Editing a minibinder against an IS200-like transposase domain

A phenylalanine juts from a strand of our target, a bacterial Transposase IS200-like domain-containing protein, just where a helix and a strand of a 64-residue minibinder come together over it. Every structure and binding effect described here comes from computation, not measurement.

The target sequence: MSHSFTKLWIHAIWATKNRQELIDFSIEKTVYDYIHNELIDLDCPARIINGMPDHIHVLFLLNPKKSLSDVIRQAKGGSSHCINGVNLIPEKFAWQTGYAAFAVSESQLDAVYNYIKNQKQHHLKKNGQDEFDDFVKLHGLNTP

The starting binder: MIEIEGANLSEEEAKELLSFARDLLDVARALARASGAESAPLTAVFESDDGNVGTITVRYRRRR

Predicted starting complex, target first:
Amino acid sequence: MSHSFTKLWIHAIWATKNRQELIDFSIEKTVYDYIHNELIDLDCPARIINGMPDHIHVLFLLNPKKSLSDVIRQAKGGSSHCINGVNLIPEKFAWQTGYAAFAVSESQLDAVYNYIKNQKQHHLKKNGQDEFDDFVKLHGLNTP
Amino acid sequence: MIEIEGANLSEEEAKELLSFARDLLDVARALARASGAESAPLTAVFESDDGNVGTITVRYRRRR
């Protein structure tokens, strides 16, 4: 019925509590599937979910009838509940409070998709990390 | 450059926001490389579970 061009592509990032490396590679698909299913139930289909043992990147299409905060809260809460309910992880699992998110333009979708797809490779290659660490040391954390 | 704005962020919430700075800068770098730009700003919204909102702007810039 509705024929709007809803272009609310969202790149969201959130982490495990205290950035503990709890999501090992043997179980990450199960964790990603829990998040995927929560987003499907919210009519906010994910194009890709990937990450590292301590954090998740999600590129999804936000249903314009829902608030971003409610969608992410439900995806985090629902997946956490499922993870603990089947003892997927030996420790009690929790996500860190909060998330970061930004809108992705149509022209940026492929670049964001590929960045998320290659998450493991990006973290194994730390070529730009020295540049970033130097910048943060000089300006980011010591000023306003 | 990293800029953070959030009138109601606690110290812990600000630390959470800063914890994403590396990831966001990496995304900004990927976006700059895909477009061929010398720099790419990226502004992201942070929201705590308590509903406090902030923003973080990172700017990847190639030196010289």

The binder's helix lies across target Ile13, Phe102 and Tyr115, while its second strand pairs with the target's backbone at Tyr99 and Ala101. Each mutant is compared with the baseline, the best design so far.

Does Asp23Ser + Ala34Ser + Ala44Ser + Glu47Pro make this a weaker binder? Yes, it is predicted to be much weaker. In the baseline, binder Asp23 forms a salt bridge with target Arg19, and binder Glu47 pairs backbone to backbone with target Tyr99. Serine lacks the charge for the first, and proline the amide hydrogen used in strand pairing. Both are plausible causes, but the mutant has no reliable modelled placement, and no single edit can be blamed.

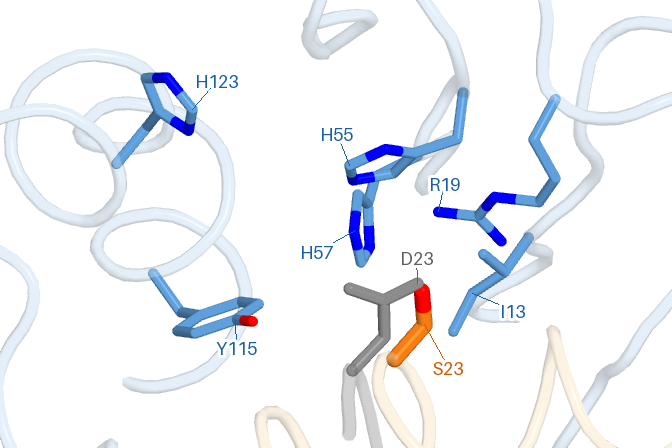
Asp23Ser near target Arg19 and His57, with the old side chain in gray, the new one in orange and target residues in blue. Here and below, any dashes link polar atoms that lie close in one sampled model; the discussion ignores those that don't recur across predictions.

Could Phe20Trp boost binding? No, it is predicted to reduce it. From the binder's helix, Phe20 nestles against target Ile13, Trp14, Tyr99 and Ala100, whereas tryptophan keeps only Ala100. The salt bridge to target Arg19 and the backbone bond to Tyr99 also disappear, suggesting that the larger ring crowds the site.

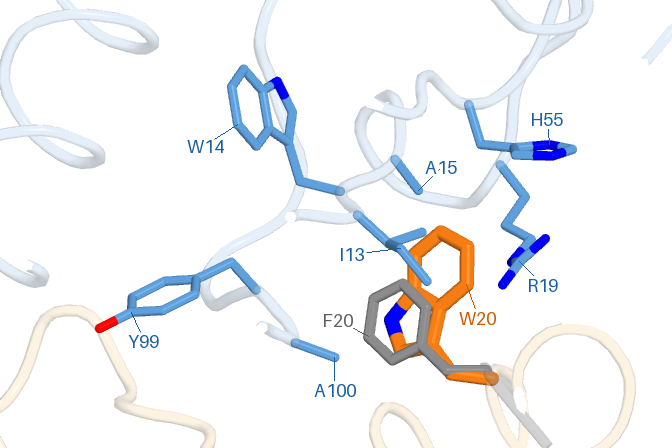
Phe20Trp among target Ile13, Trp14, Tyr99 and Ala100.

With Thr43Glu, would the binder hold on more firmly? No, its predicted grip is about the same. Either side chain at this strand position only grazes target Phe102. The binder shifts and loses contacts with target His57, Phe132 and Phe135, at no apparent net cost. The edit is not kept.

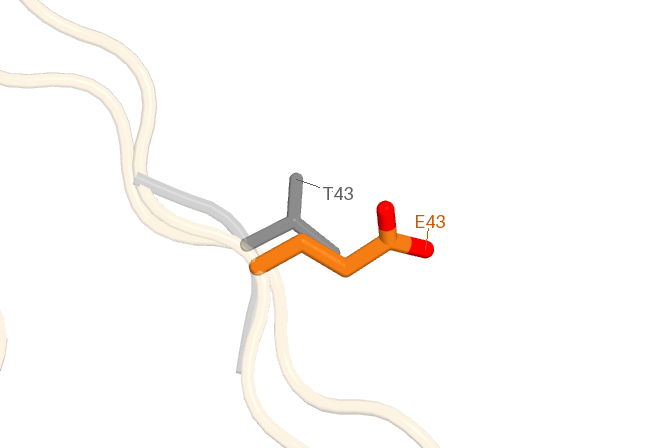
Thr43Glu, with no target residue near enough to draw.

Would you expect Asp23Ala to help the binder engage? No, it is predicted to hinder engagement. Alanine cannot reproduce this helix aspartate's salt bridge to target Arg19, and offers less to rest against target His57. The charge pair probably matters, although the mutant cannot be placed on the target with confidence.

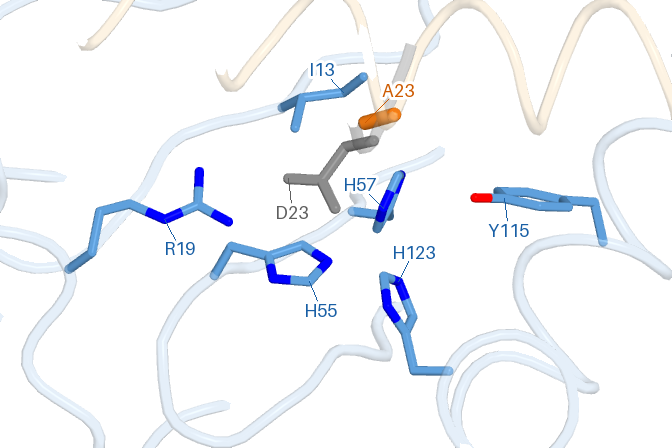
Asp23Ala near target Arg19, His55 and His57.

Does the Ala7Glu mutant bind less or more tightly than the baseline? More tightly, by prediction. Neither residue in this binder loop makes lasting contact with the target, so the contacts do not explain the gain. Ala7Glu joins the baseline.

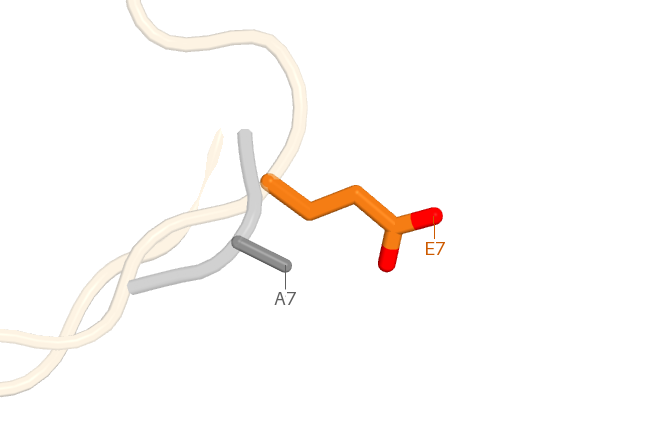
Ala7Glu, with no target residue within drawing range.

Does Phe20Leu weaken the binder? No, it is predicted to be much stronger, and the edit is carried forward. Leucine keeps the contacts with target Ile13, Tyr99 and Ala100, and trades Trp14 for Gln96. Binder Glu16 gains hydrogen bonds to the backbone of target Thr97 and Gly98, and binder Asp26 gains one to target Tyr115, though binder Leu25 and Asp49 each give up a contact. Taken with the tryptophan result, this suggests that a smaller hydrophobic side chain lets the helix settle better.

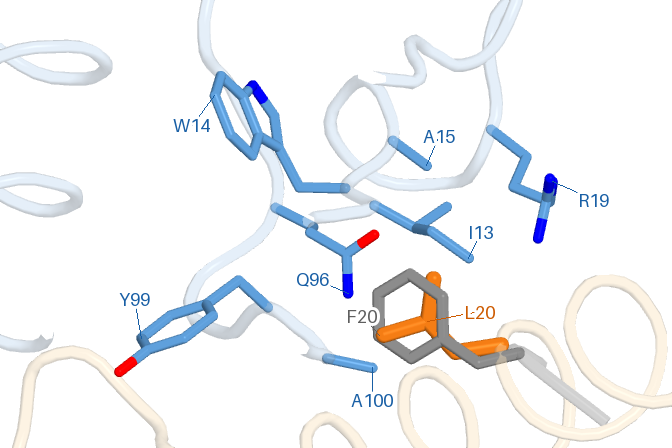
Phe20Leu among target Ile13, Gln96, Tyr99 and Ala100.

Could Ala44Gly strengthen binding? No, computed binding stays level, and alanine remains. Its methyl group rests on target Phe102, while glycine only brushes Ala101 and Phe102. Next along the binder's strand, Val45 gains contact with target Ala101, which may offset the loss.

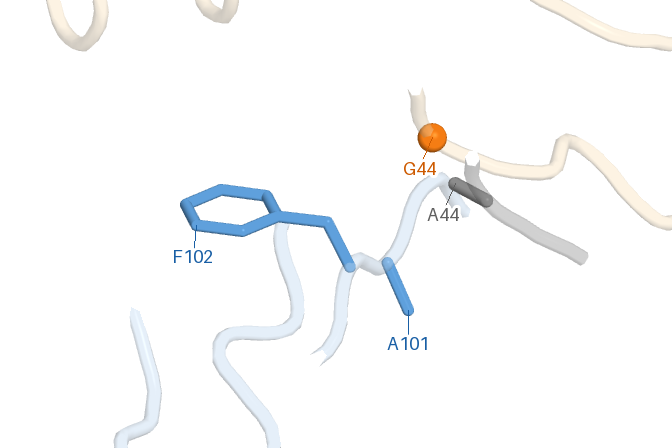
Ala44Gly beside target Ala101 and Phe102.

If the binder carried Ala30Tyr + Phe46Asn + Glu47Ile + Ser48His, would it hold more firmly? No, far less firmly, the prediction says. On the helix, Tyr30 adds target Ala111 and His122 to the existing Tyr115 contact. On the strand, Asn46 swaps packing against target Gly98 for a hydrogen bond to the Tyr99 backbone, and His48 leans on target Thr97 and Gly98. Binder Ile47 preserves strand pairing but loses glutamate's hydrogen bonds to target Ser69 and Tyr99. Elsewhere a salt bridge to target Glu131 appears, while binder Glu16 loses contacts with target Thr97 and binder Val27 leaves target Phe102. The losses apparently outweigh the gains, but the edits cannot be judged separately.

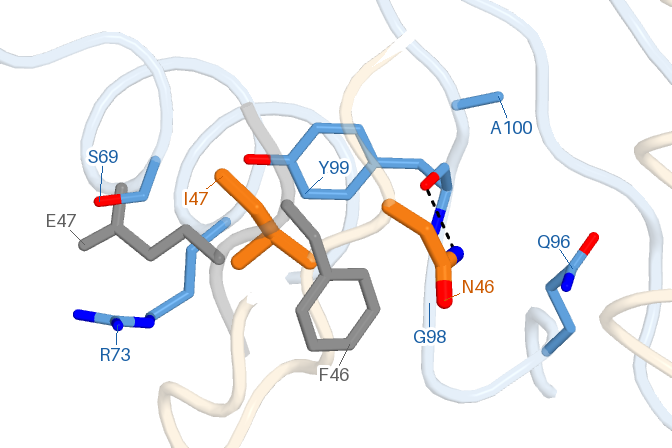
Glu47Ile and Phe46Asn near target Ser69, Gly98 and Tyr99.

Should Leu31Lys help the binder engage? No, it is predicted to hinder it severely. Leucine, late in the binder's helix, covers target Ala111 and Val112, whereas lysine merely skims Gln108. Despite some new packing elsewhere, binder Leu20 and Val27 lose target Ala100 and Phe102, respectively. A charged side chain seems a poor match for this nonpolar patch.

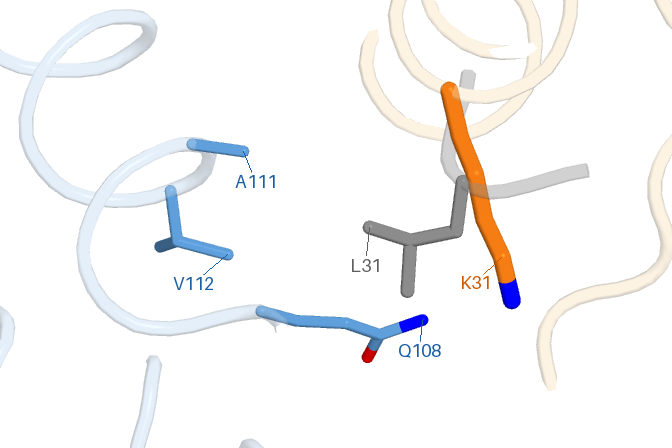
Leu31Lys beside target Gln108, Ala111 and Val112.

Does Leu31Arg bind less or more tightly than the baseline? Less tightly, as computed. Arginine finds target Phe102, and binder Glu16 gains a salt bridge to target Lys17 while losing its bond to Gly98. Like lysine, though, arginine gives up target Ala111 and Val112, which points to leucine's hydrophobic fit as the thing worth keeping.

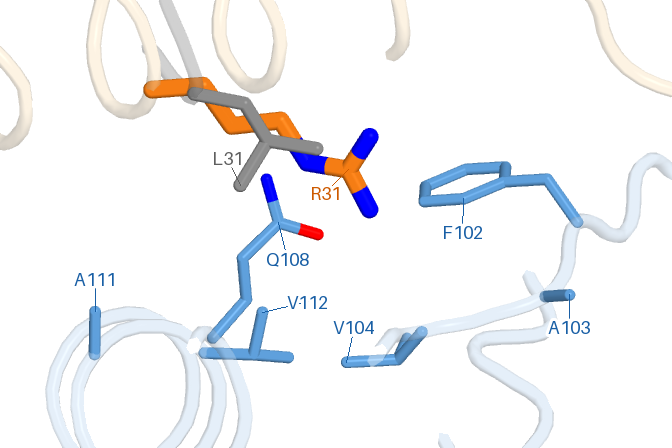
Leu31Arg near target Phe102, Ala111 and Val112.

Does Glu3Arg + Ile4Leu + Ser35Gln + Thr43Glu make a weaker binder? Not weaker but stronger in the prediction, and this mutant becomes the baseline. Gln35, on the binder's helix, hydrogen-bonds to the backbone of target Ser107, where the shorter serine had no stable partner. Positions 3 and 4 on the first strand have no persistent target contact before or after, and position 43 still only grazes target Phe102. Binder Leu25 and Val45 gain packing while Ala44 loses some. The new hydrogen bond is a tempting explanation, but Ser35Gln is not tested alone.

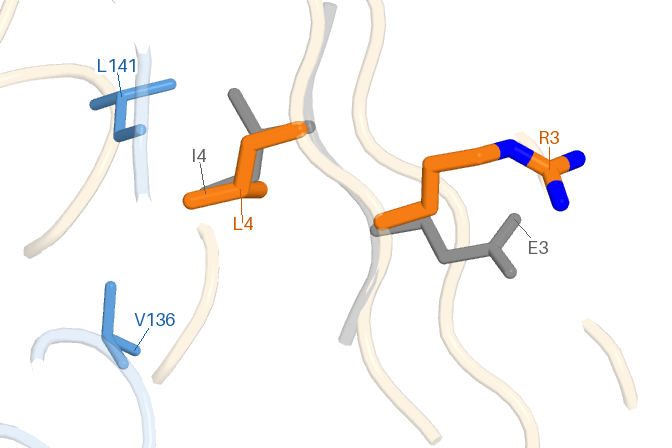
Ile4Leu and Glu3Arg near target Val136 and Leu141, with the old binder overlaid on the new pose.

Could Glu43Asp boost binding? No, it is expected to stay level, so glutamate stays. The shorter acid lightly touches target Ala101 as well as Phe102, and binder Gln35 picks up target Ala111. With threonine, glutamate and aspartate faring alike, this strand position looks tolerant.

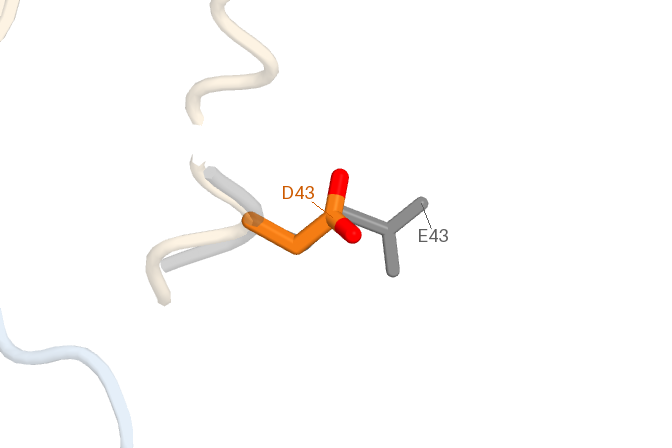
Glu43Asp, with no target residue close enough to show.

With Glu16Ser, would the binder grip more firmly? No, about as firmly in the model, and the edit is dropped. On the helix, Glu16 lies against target Gln96 and Thr97 and bonds to the backbone of Thr97 and Gly98. Serine retains only the Thr97 bond. Binder Glu12 and Asp49 may compensate through new hydrogen bonds to target Gln96 and Gly98, respectively.

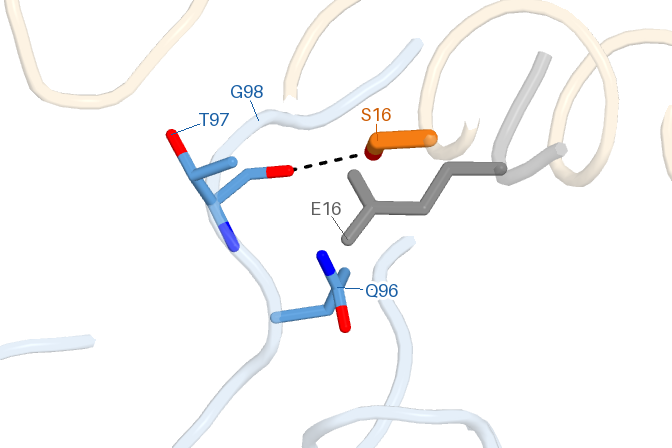
Glu16Ser beside target Gln96, Thr97 and Gly98.

Would you expect Glu13Asn to aid engagement? No, predicted engagement is far poorer. This helix glutamate hardly reaches target Thr97, while asparagine hydrogen-bonds to it. Farther along, binder Leu31 exchanges target Val112 for Gln108. The helix may sit differently, but these contacts do not account for so large a drop.

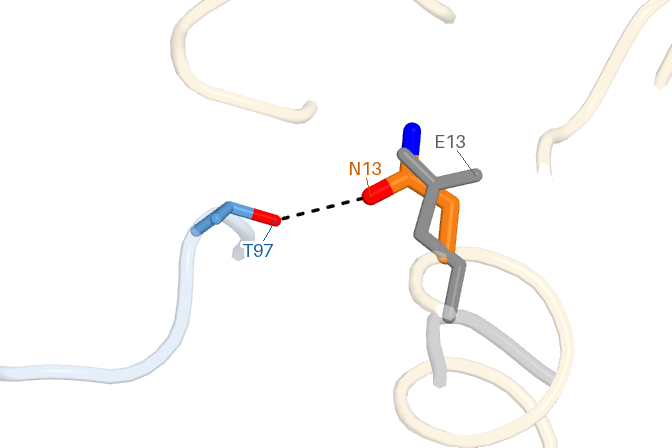
Glu13Asn beside target Thr97.

Does Arg29Glu bind less or more tightly? About equally, by prediction, so the baseline stands. This helix arginine only skims target His122, and glutamate finds no regular partner. Binder Asp26 gains a salt bridge to target Lys126 and binder Leu4 meets target Leu138, without evident benefit.

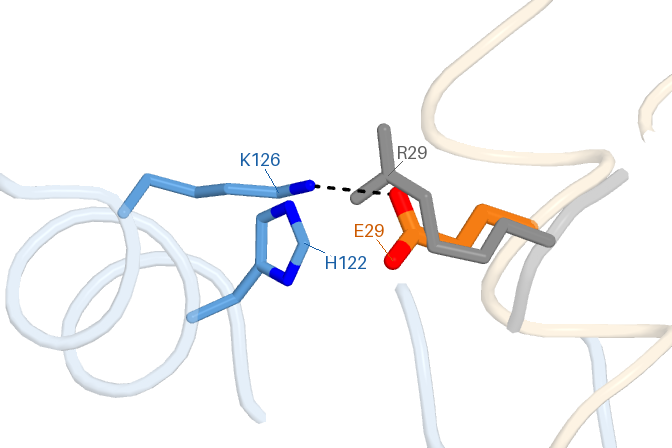
Arg29Glu near target His122 and Lys126.

Does Ala44Leu weaken the binder? Yes, predicted binding is much weaker. Leucine presses against target Ala101 and Phe102, which alanine now only brushes. Contacts along the binder's helix also rearrange: Glu16 trades its bond to target Gly98 for links to Lys17 and Gln96, and Asp23 leaves target Ile13. Since glycine is tolerated here, the likely trouble is bulk displacing the helix.

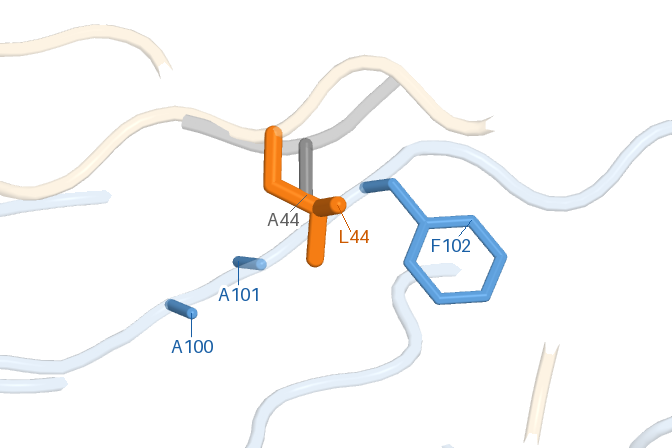
Ala44Leu beside target Ala100, Ala101 and Phe102.

The best design overall carries Glu3Arg + Ile4Leu + Ala7Glu + Phe20Leu + Ser35Gln + Thr43Glu. It is predicted to bind far better than the starting binder, with a confidently modelled interface.

Its sequence: MIRLEGENLSEEEAKELLSLARDLLDVARALARAQGAESAPLEAVFESDDGNVGTITVRYRRRR

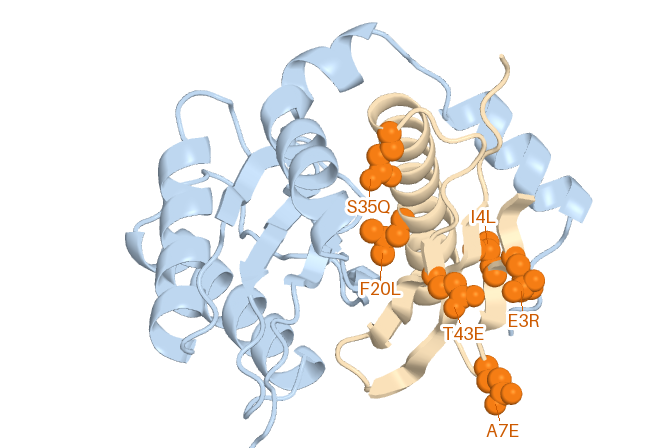
The final complex, with the target in pale blue, the binder in pale orange and side chains that differ from the start as orange spheres.

Against this target, the predictions favor a helix with a closely fitted hydrophobic face. Binder position 20 prefers leucine to either aromatic tried against target Ile13, Tyr99 and Ala100. Position 31 prefers leucine to a positive charge against target Ala111 and Val112, and between them binder Leu24 and Val27 cover target Phe102. Around that face, the predictions favor keeping Asp23 opposite target Arg19 and, for less clear reasons, glutamates at binder positions 7 and 13. Binder Gln35 may add a useful bond to target Ser107.

On the strand, the favored designs pair binder Val45 and Glu47 with the backbone of target Ala101 and Tyr99, and keep position 44 small. Avoid bulk there, and treat proline in the strand as a risk. Binder positions 16, 29 and 43 accept the replacements tried, making them the most forgiving places to vary.